# A minibinder against a nuclear transport factor 2 family protein

The target is a nuclear transport factor 2 family protein from Alphaproteobacteria, possibly a single domain of it, and the binder has 67 residues.

Target sequence: MPDNTVAENVRAAVQFYLDALYFGDVEGFRAVFHPRAQLYSATDGKLVNLNVNAYLDLVANRPSPQEKGDERQDEILALSVASPTTAHARVRDVYLPKRFIDDLTFVLVDGKWQIVSKVWHFDL

Starting design: DDEESDDSSSSEDDAALFYAFFQAYQQGSPPSEIIQLLYALLKNASPRSAAYYYYLLEKYEERAKKE

All structures and binding outcomes here come from computational prediction, not measurement.

The starting design meets the target with two helices. On binder helix 1, Phe18, Phe21, Phe22 and Tyr25 gather around target Phe16, while Tyr19 and Gln26 reach the strand bearing target Lys112 and Trp113. On binder helix 3, Ala51, Tyr52 and Tyr55 cover target Phe23. Binder Arg48 hydrogen-bonds to the backbone of target Gly24, Val59 and Arg62 and forms a salt bridge with Glu67. Each mutant is built from, and compared with, the best design so far, called the incumbent.

## The two contact helices

With phenylalanine in place of binder Tyr52, predicted affinity is essentially unchanged. The ring loses its hydrogen bond to target Asp19 but stays against Phe16, Asp19 and Phe23, and adds Ala20 and Asp25. The hydroxyl appears dispensable. The starting design remains the incumbent.

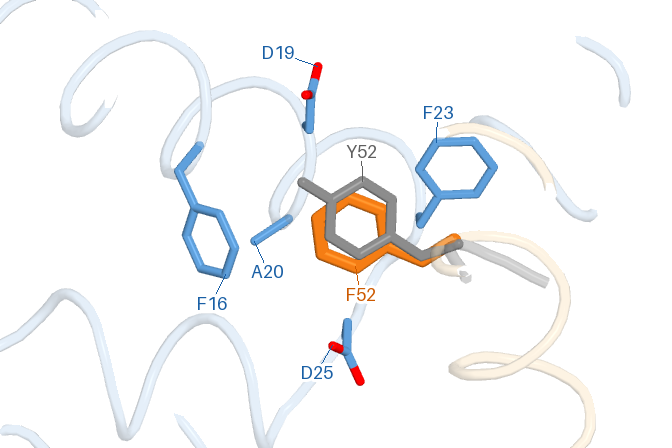
Phenylalanine (new, orange) in place of binder Tyr52 (old, gray), with target residues including Phe16, Asp19 and Phe23 in blue. In every panel, a dashed line is a polar contact in that particular model; the description keeps to bonds found in a majority of the models.

Histidine in place of binder Gln26, with threonine in place of Tyr55, is computed to be unfavorable. Histidine trades a hydrogen bond to the backbone of target Trp113 for one to that of Asn9. Threonine still meets target Phe23, though with less surface to offer than a ring. Either mutation could be responsible.

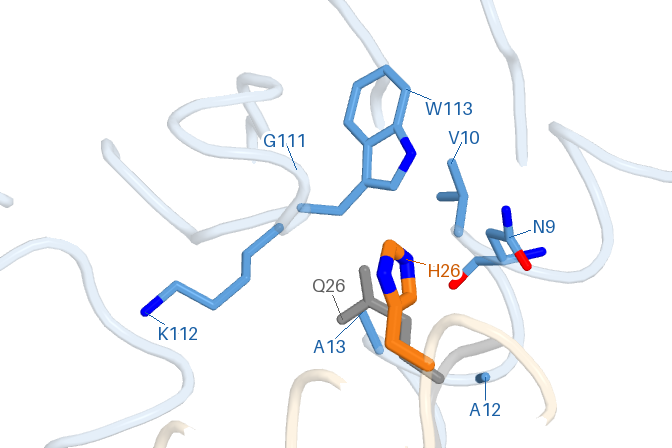
Histidine in place of binder Gln26, near target Asn9, Lys112 and Trp113.

Predicted affinity falls with methionine in place of binder Arg48 and aspartate in place of Tyr55. The binder adopts a different pose, with methionine against target Asp74 and aspartate making no lasting contact. Methionine cannot reproduce arginine's hydrogen bonds or salt bridge, and aspartate is a poor cover for target Phe23, so both may loosen helix 3.

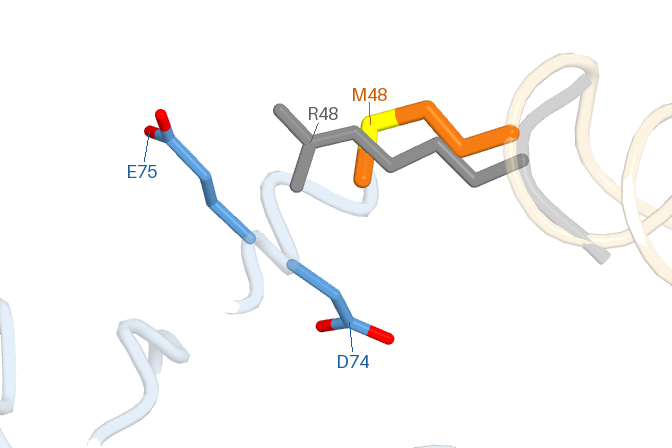
Methionine in place of binder Arg48, with the old binder laid onto the new pose near target Asp74 and Glu75.

The next mutant has leucine in place of binder Phe18, isoleucine in place of Gln23, glutamate in place of Arg48 and aspartate in place of Ser49. Predicted affinity falls sharply, and the binder cannot be placed reliably. In the incumbent, Arg48 pairs with target Glu67 and Ser49 hydrogen-bonds to target Asp25. Repulsion from two new acids is a plausible cause, though the helix 1 mutations may contribute.

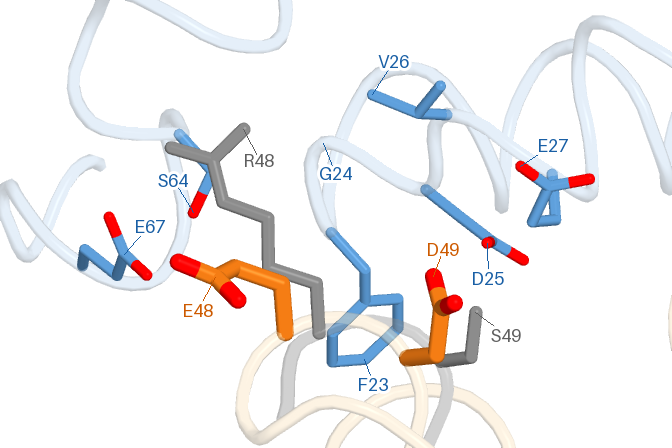
Glutamate and aspartate in place of binder Arg48 and Ser49, with target residues including Asp25, Glu27 and Glu67.

Arginine in place of binder Gln27 leaves predicted affinity about level. The backbone hydrogen bond to target Asn4 goes, and arginine only grazes target Asp3, Asn4 and Asn9, suggesting a peripheral position.

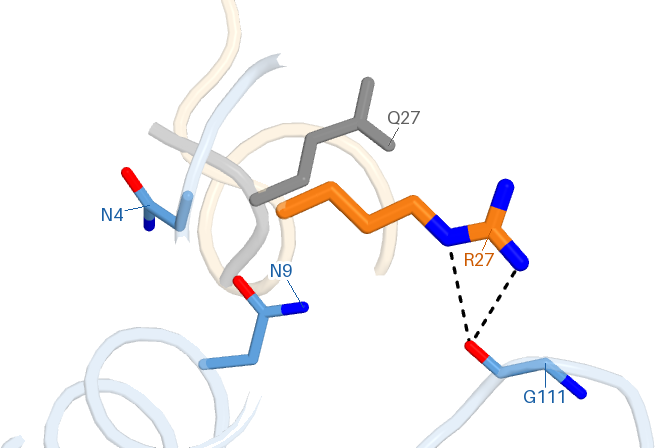
Arginine in place of binder Gln27, near target Asn4, Asn9 and Gly111.

Glycine in place of binder Phe22, with tryptophan in place of Gln26, lowers predicted affinity. Phe22 lies against target Phe16, Ala31, Val32 and Lys112, and glycine keeps none of these contacts. Tryptophan spreads over target Ala12, Ala13, Phe16 and Lys112, but apparently cannot make up for the missing ring. Glycine may also weaken the helix.

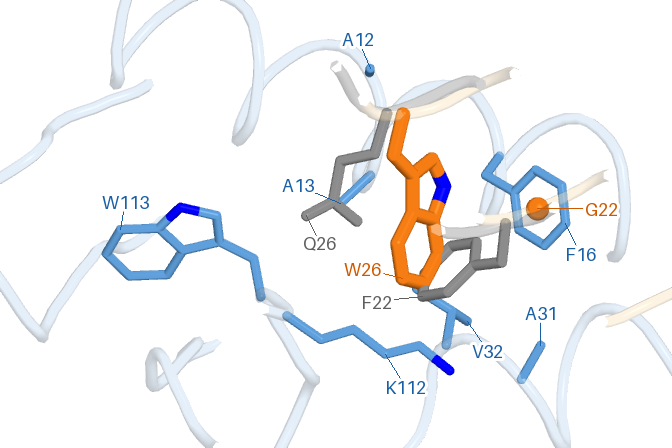
Glycine and tryptophan in place of binder Phe22 and Gln26, facing target Phe16, Val32 and Lys112.

Predicted affinity rises with arginine in place of binder Gln23 and phenylalanine in place of Tyr52. Where glutamine only brushes target Gly111, arginine rests against Gly111 and Lys112, despite sharing the lysine's charge. Binder Phe52 makes the same contacts as before. Since it was neutral alone, the gain probably comes from the arginine or the combination. This mutant becomes the incumbent.

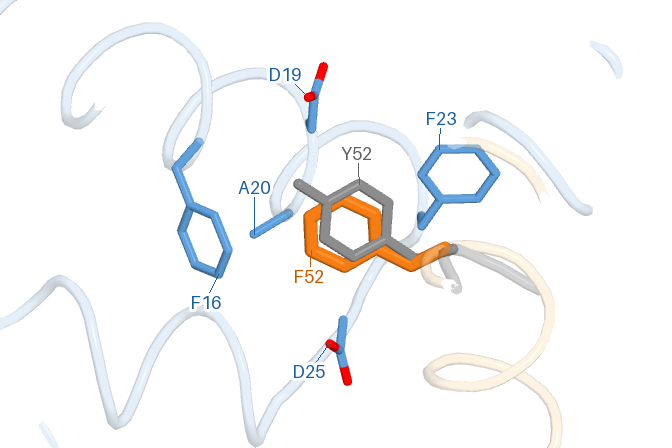
Phenylalanine in place of binder Tyr52, among target Phe16, Asp19, Ala20, Phe23 and Asp25.

## Around target Phe16 and Phe23

Alanine in place of binder Leu56 is computed to be unfavorable. Leucine has only a glancing contact with target Asp19, and alanine has no consistent one. Binder Phe52 also loses touch with target Ala20, so leucine may help by supporting that ring.

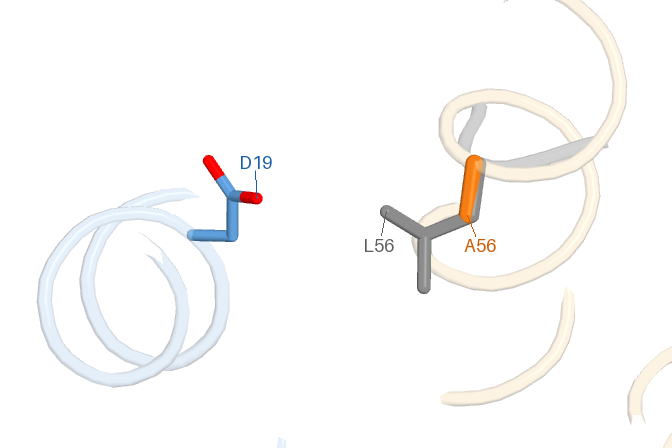
Alanine in place of binder Leu56, beside target Asp19.

A mutant with phenylalanine in place of binder Tyr25, isoleucine in place of Phe52, glutamate in place of Tyr55 and alanine in place of Leu56 shows a steep fall in predicted affinity. No dependable pose emerges. It removes both binder rings covering target Phe23 and puts an acid where Tyr55 now touches target Asp19. Only Ala56 is separately shown to be costly.

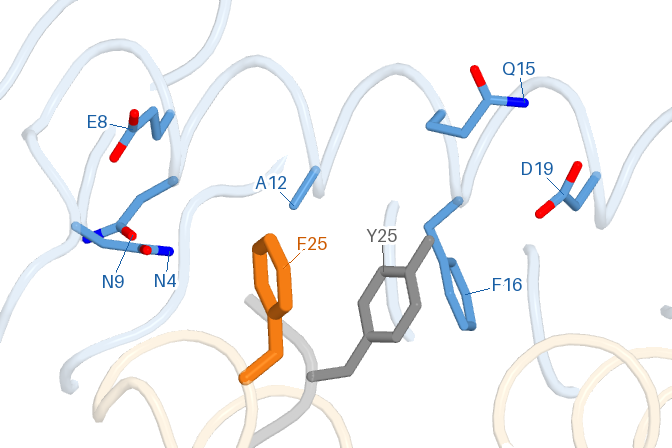
Phenylalanine in place of binder Tyr25, with the mutant laid onto the incumbent's pose near target Ala12 and Phe16.

Predicted affinity holds steady with methionine in place of binder Phe52. Methionine reaches the same target residues, including Phe16 and Phe23, so a long, flexible nonpolar side chain seems to serve as well as a ring. The incumbent keeps Phe52.

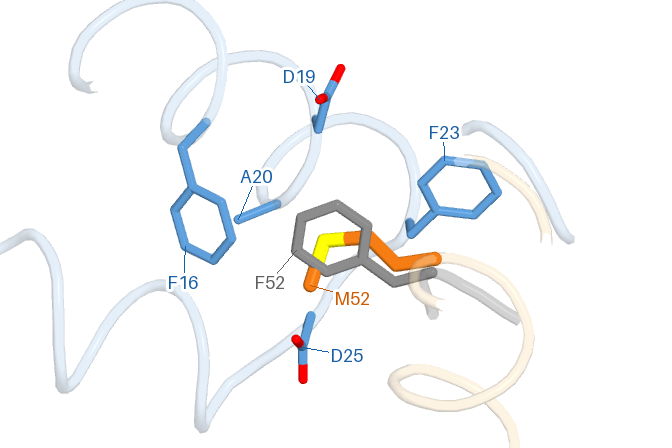
Methionine in place of binder Phe52, among target Phe16, Asp19, Ala20, Phe23 and Asp25.

Valine in place of binder Phe22, glutamate in place of Gln26, glycine in place of Phe52 and isoleucine in place of Leu56 are together computed to be strongly unfavorable. Valine makes no stable contact, and glycine merely skims target Phe23. Glutamate leaves target Lys112 and Trp113 for Asn9 and Ala12, while isoleucine stays marginal. Losing bulk on both sides of target Phe16 is the likeliest explanation.

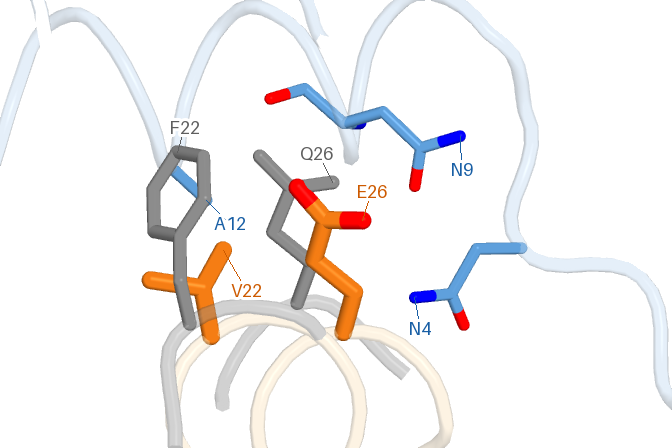
Valine and glutamate in place of binder Phe22 and Gln26, with the old binder laid onto the new pose near target Asn4, Asn9 and Ala12.

With glutamate in place of binder Phe22 and leucine in place of Tyr55, predicted affinity falls a long way. Glutamate gains a salt bridge to target Lys112 but gives up Phe16, Ala31 and Val32. Leucine keeps target Phe23 and loses Asp19. The ion pair seems poor compensation for the nonpolar contacts, although the two mutations are not separated.

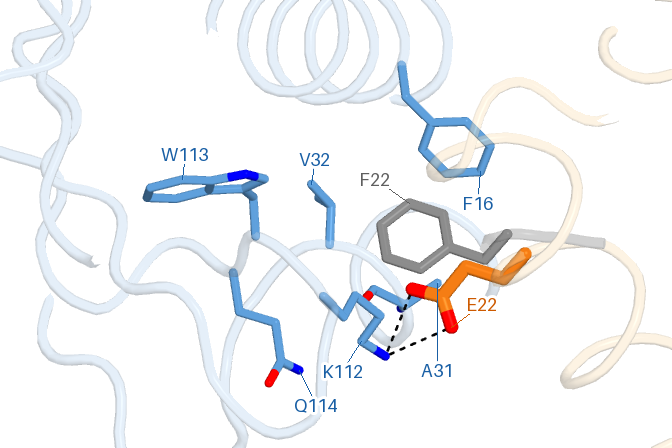
Glutamate in place of binder Phe22, near target Phe16, Ala31, Val32 and Lys112.

## Along binder helix 1

With lysine in place of binder Phe18, predicted affinity rises sharply. In the incumbent, this ring sits against target Glu27 and Ala31. Lysine lets go of Ala31, lies along Glu27 and forms a salt bridge with it. A positive charge appears to suit this acidic edge far better than a ring does. The mutant becomes the incumbent.

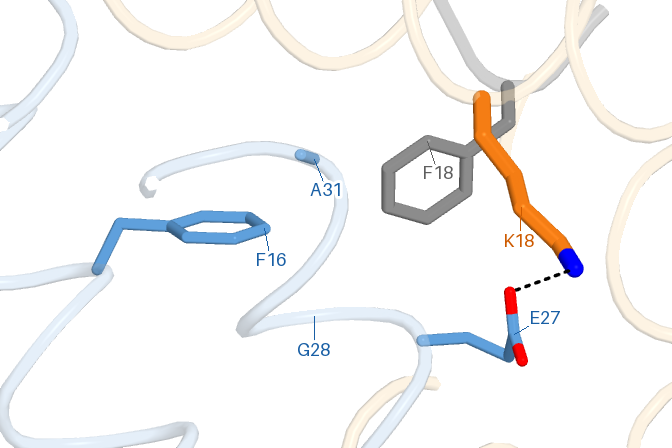
Lysine in place of binder Phe18, near target Phe16, Glu27, Gly28 and Ala31.

Threonine in place of binder Asp7, aspartate in place of Tyr19, isoleucine in place of Gln26 and lysine in place of Ala64 are jointly computed to be favorable. Binder Asp19 exchanges tyrosine's contacts with target Ala31 and Lys112 for a salt bridge to Lys112. Isoleucine gives up the hydrogen bond to the target Trp113 backbone and settles against Asn9 and Ala13. Binder positions 7 and 64 make no sustained target contact before or after. The new salt bridge and packing are both plausible contributors, but neither is isolated. All four mutations pass into the new incumbent.

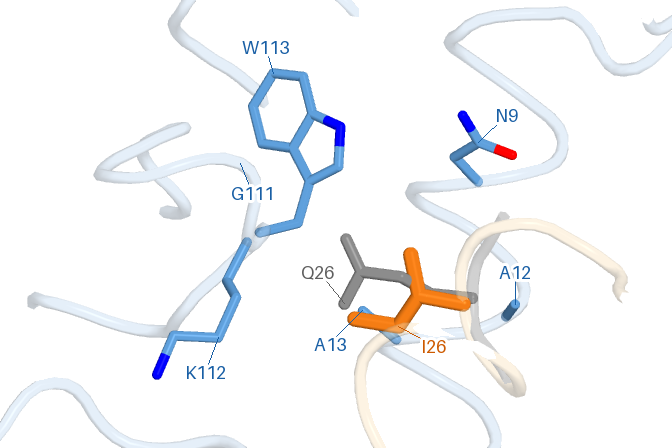
Isoleucine in place of binder Gln26, with target residues including Asn9, Ala13 and Trp113.

Arginine in place of binder Ile26, with glutamine in place of Arg48, brings a large fall in predicted affinity. The binder's placement becomes uncertain. Glutamine is shorter than Arg48 and cannot form its salt bridge to target Glu67, while Arg26 puts a bulky charge where isoleucine meets target Asn9 and Ala13. Either could be to blame.

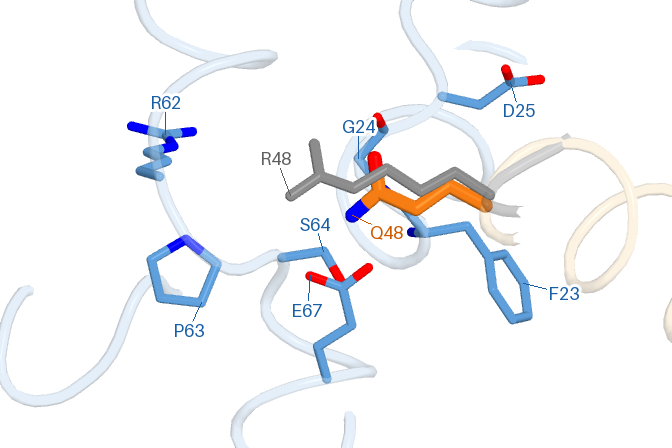
Glutamine in place of binder Arg48, with the mutant laid onto the incumbent's pose near target Gly24, Arg62 and Glu67.

Leucine in place of both binder Ile26 and Gln27 is computed to be roughly neutral. Leu26 shifts to target Ala12, Ala13 and Lys112, and Leu27 loses the backbone hydrogen bond to target Asn4, retaining only faint contact. The incumbent stands.

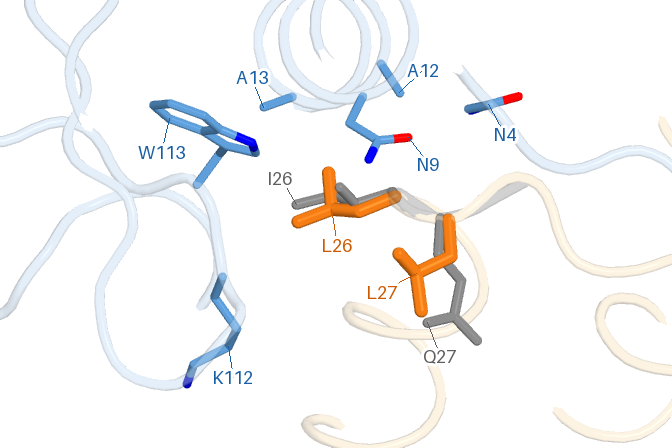
Leucines in place of binder Ile26 and Gln27, near target Asn4, Ala12, Ala13 and Lys112.

Predicted affinity scarcely moves with valine in place of binder Ile26 and lysine in place of Gln27. Valine preserves the contacts with target Asn9 and Ala13, while lysine loses the bond to Asn4 and just reaches Asn9. Position 26 seems to accept several aliphatic shapes. The incumbent again stands.

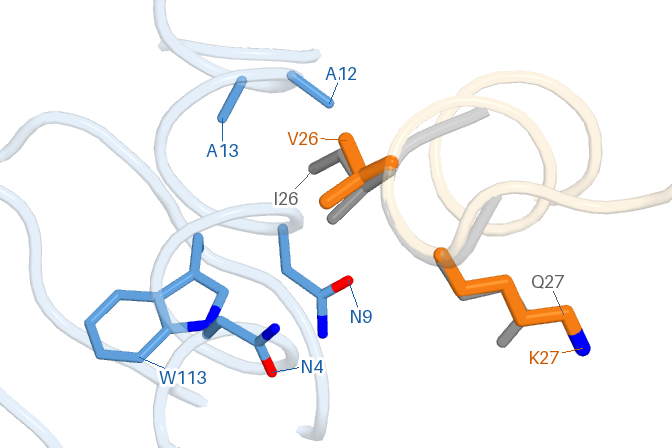
Valine and lysine in place of binder Ile26 and Gln27, near target Asn4, Asn9 and Ala13.

## What the target wants

The best design overall carries Thr7, Lys18, Asp19, Arg23, Ile26, Phe52 and Lys64. Its interface is modelled with confidence, and its predicted affinity is far above that of the starting design.

Final design: DDEESDTSSSSEDDAALKDAFFRAYIQGSPPSEIIQLLYALLKNASPRSAAFYYYLLEKYEERKKKE

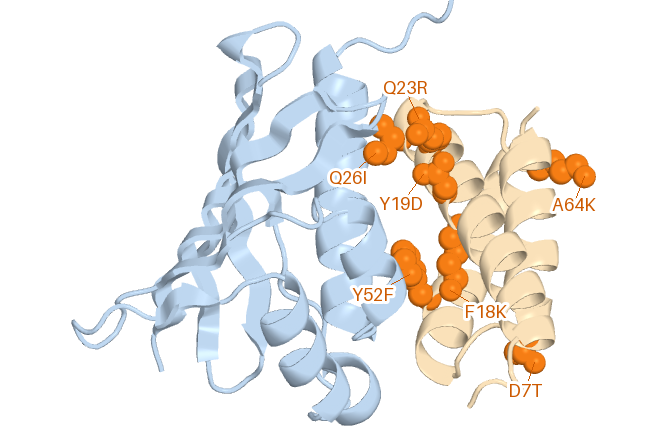
The final complex, with the target in pale blue, the binder in pale orange and side chains that differ from the start as orange spheres.

The predictions favor a nonpolar center over target Phe16 and Phe23, supplied by binder Phe21, Phe22, Tyr25, Tyr55 and either phenylalanine or methionine at 52, with Leu56 alongside. Binder position 26 accepts isoleucine, leucine or valine against target Ala13, and position 27 tolerates varied side chains.

Around that center, they favor complementary charges. Binder Lys18 opposite target Glu27 is the clearest single gain. Binder Asp19 and Arg23, both beside target Lys112, each arrive in a favorable combination, and binder Arg48 ties the target's Glu67 and nearby loop backbones to helix 3.

The predictions argue against shrinking binder Leu56 to alanine, stripping the bulk from position 52, or placing acids opposite target Asp25 and Glu67. Every mutant that replaces binder Phe22, Arg48 or Tyr55 also loses predicted affinity. Those replacements always come with other mutations, but the pattern favors keeping all three.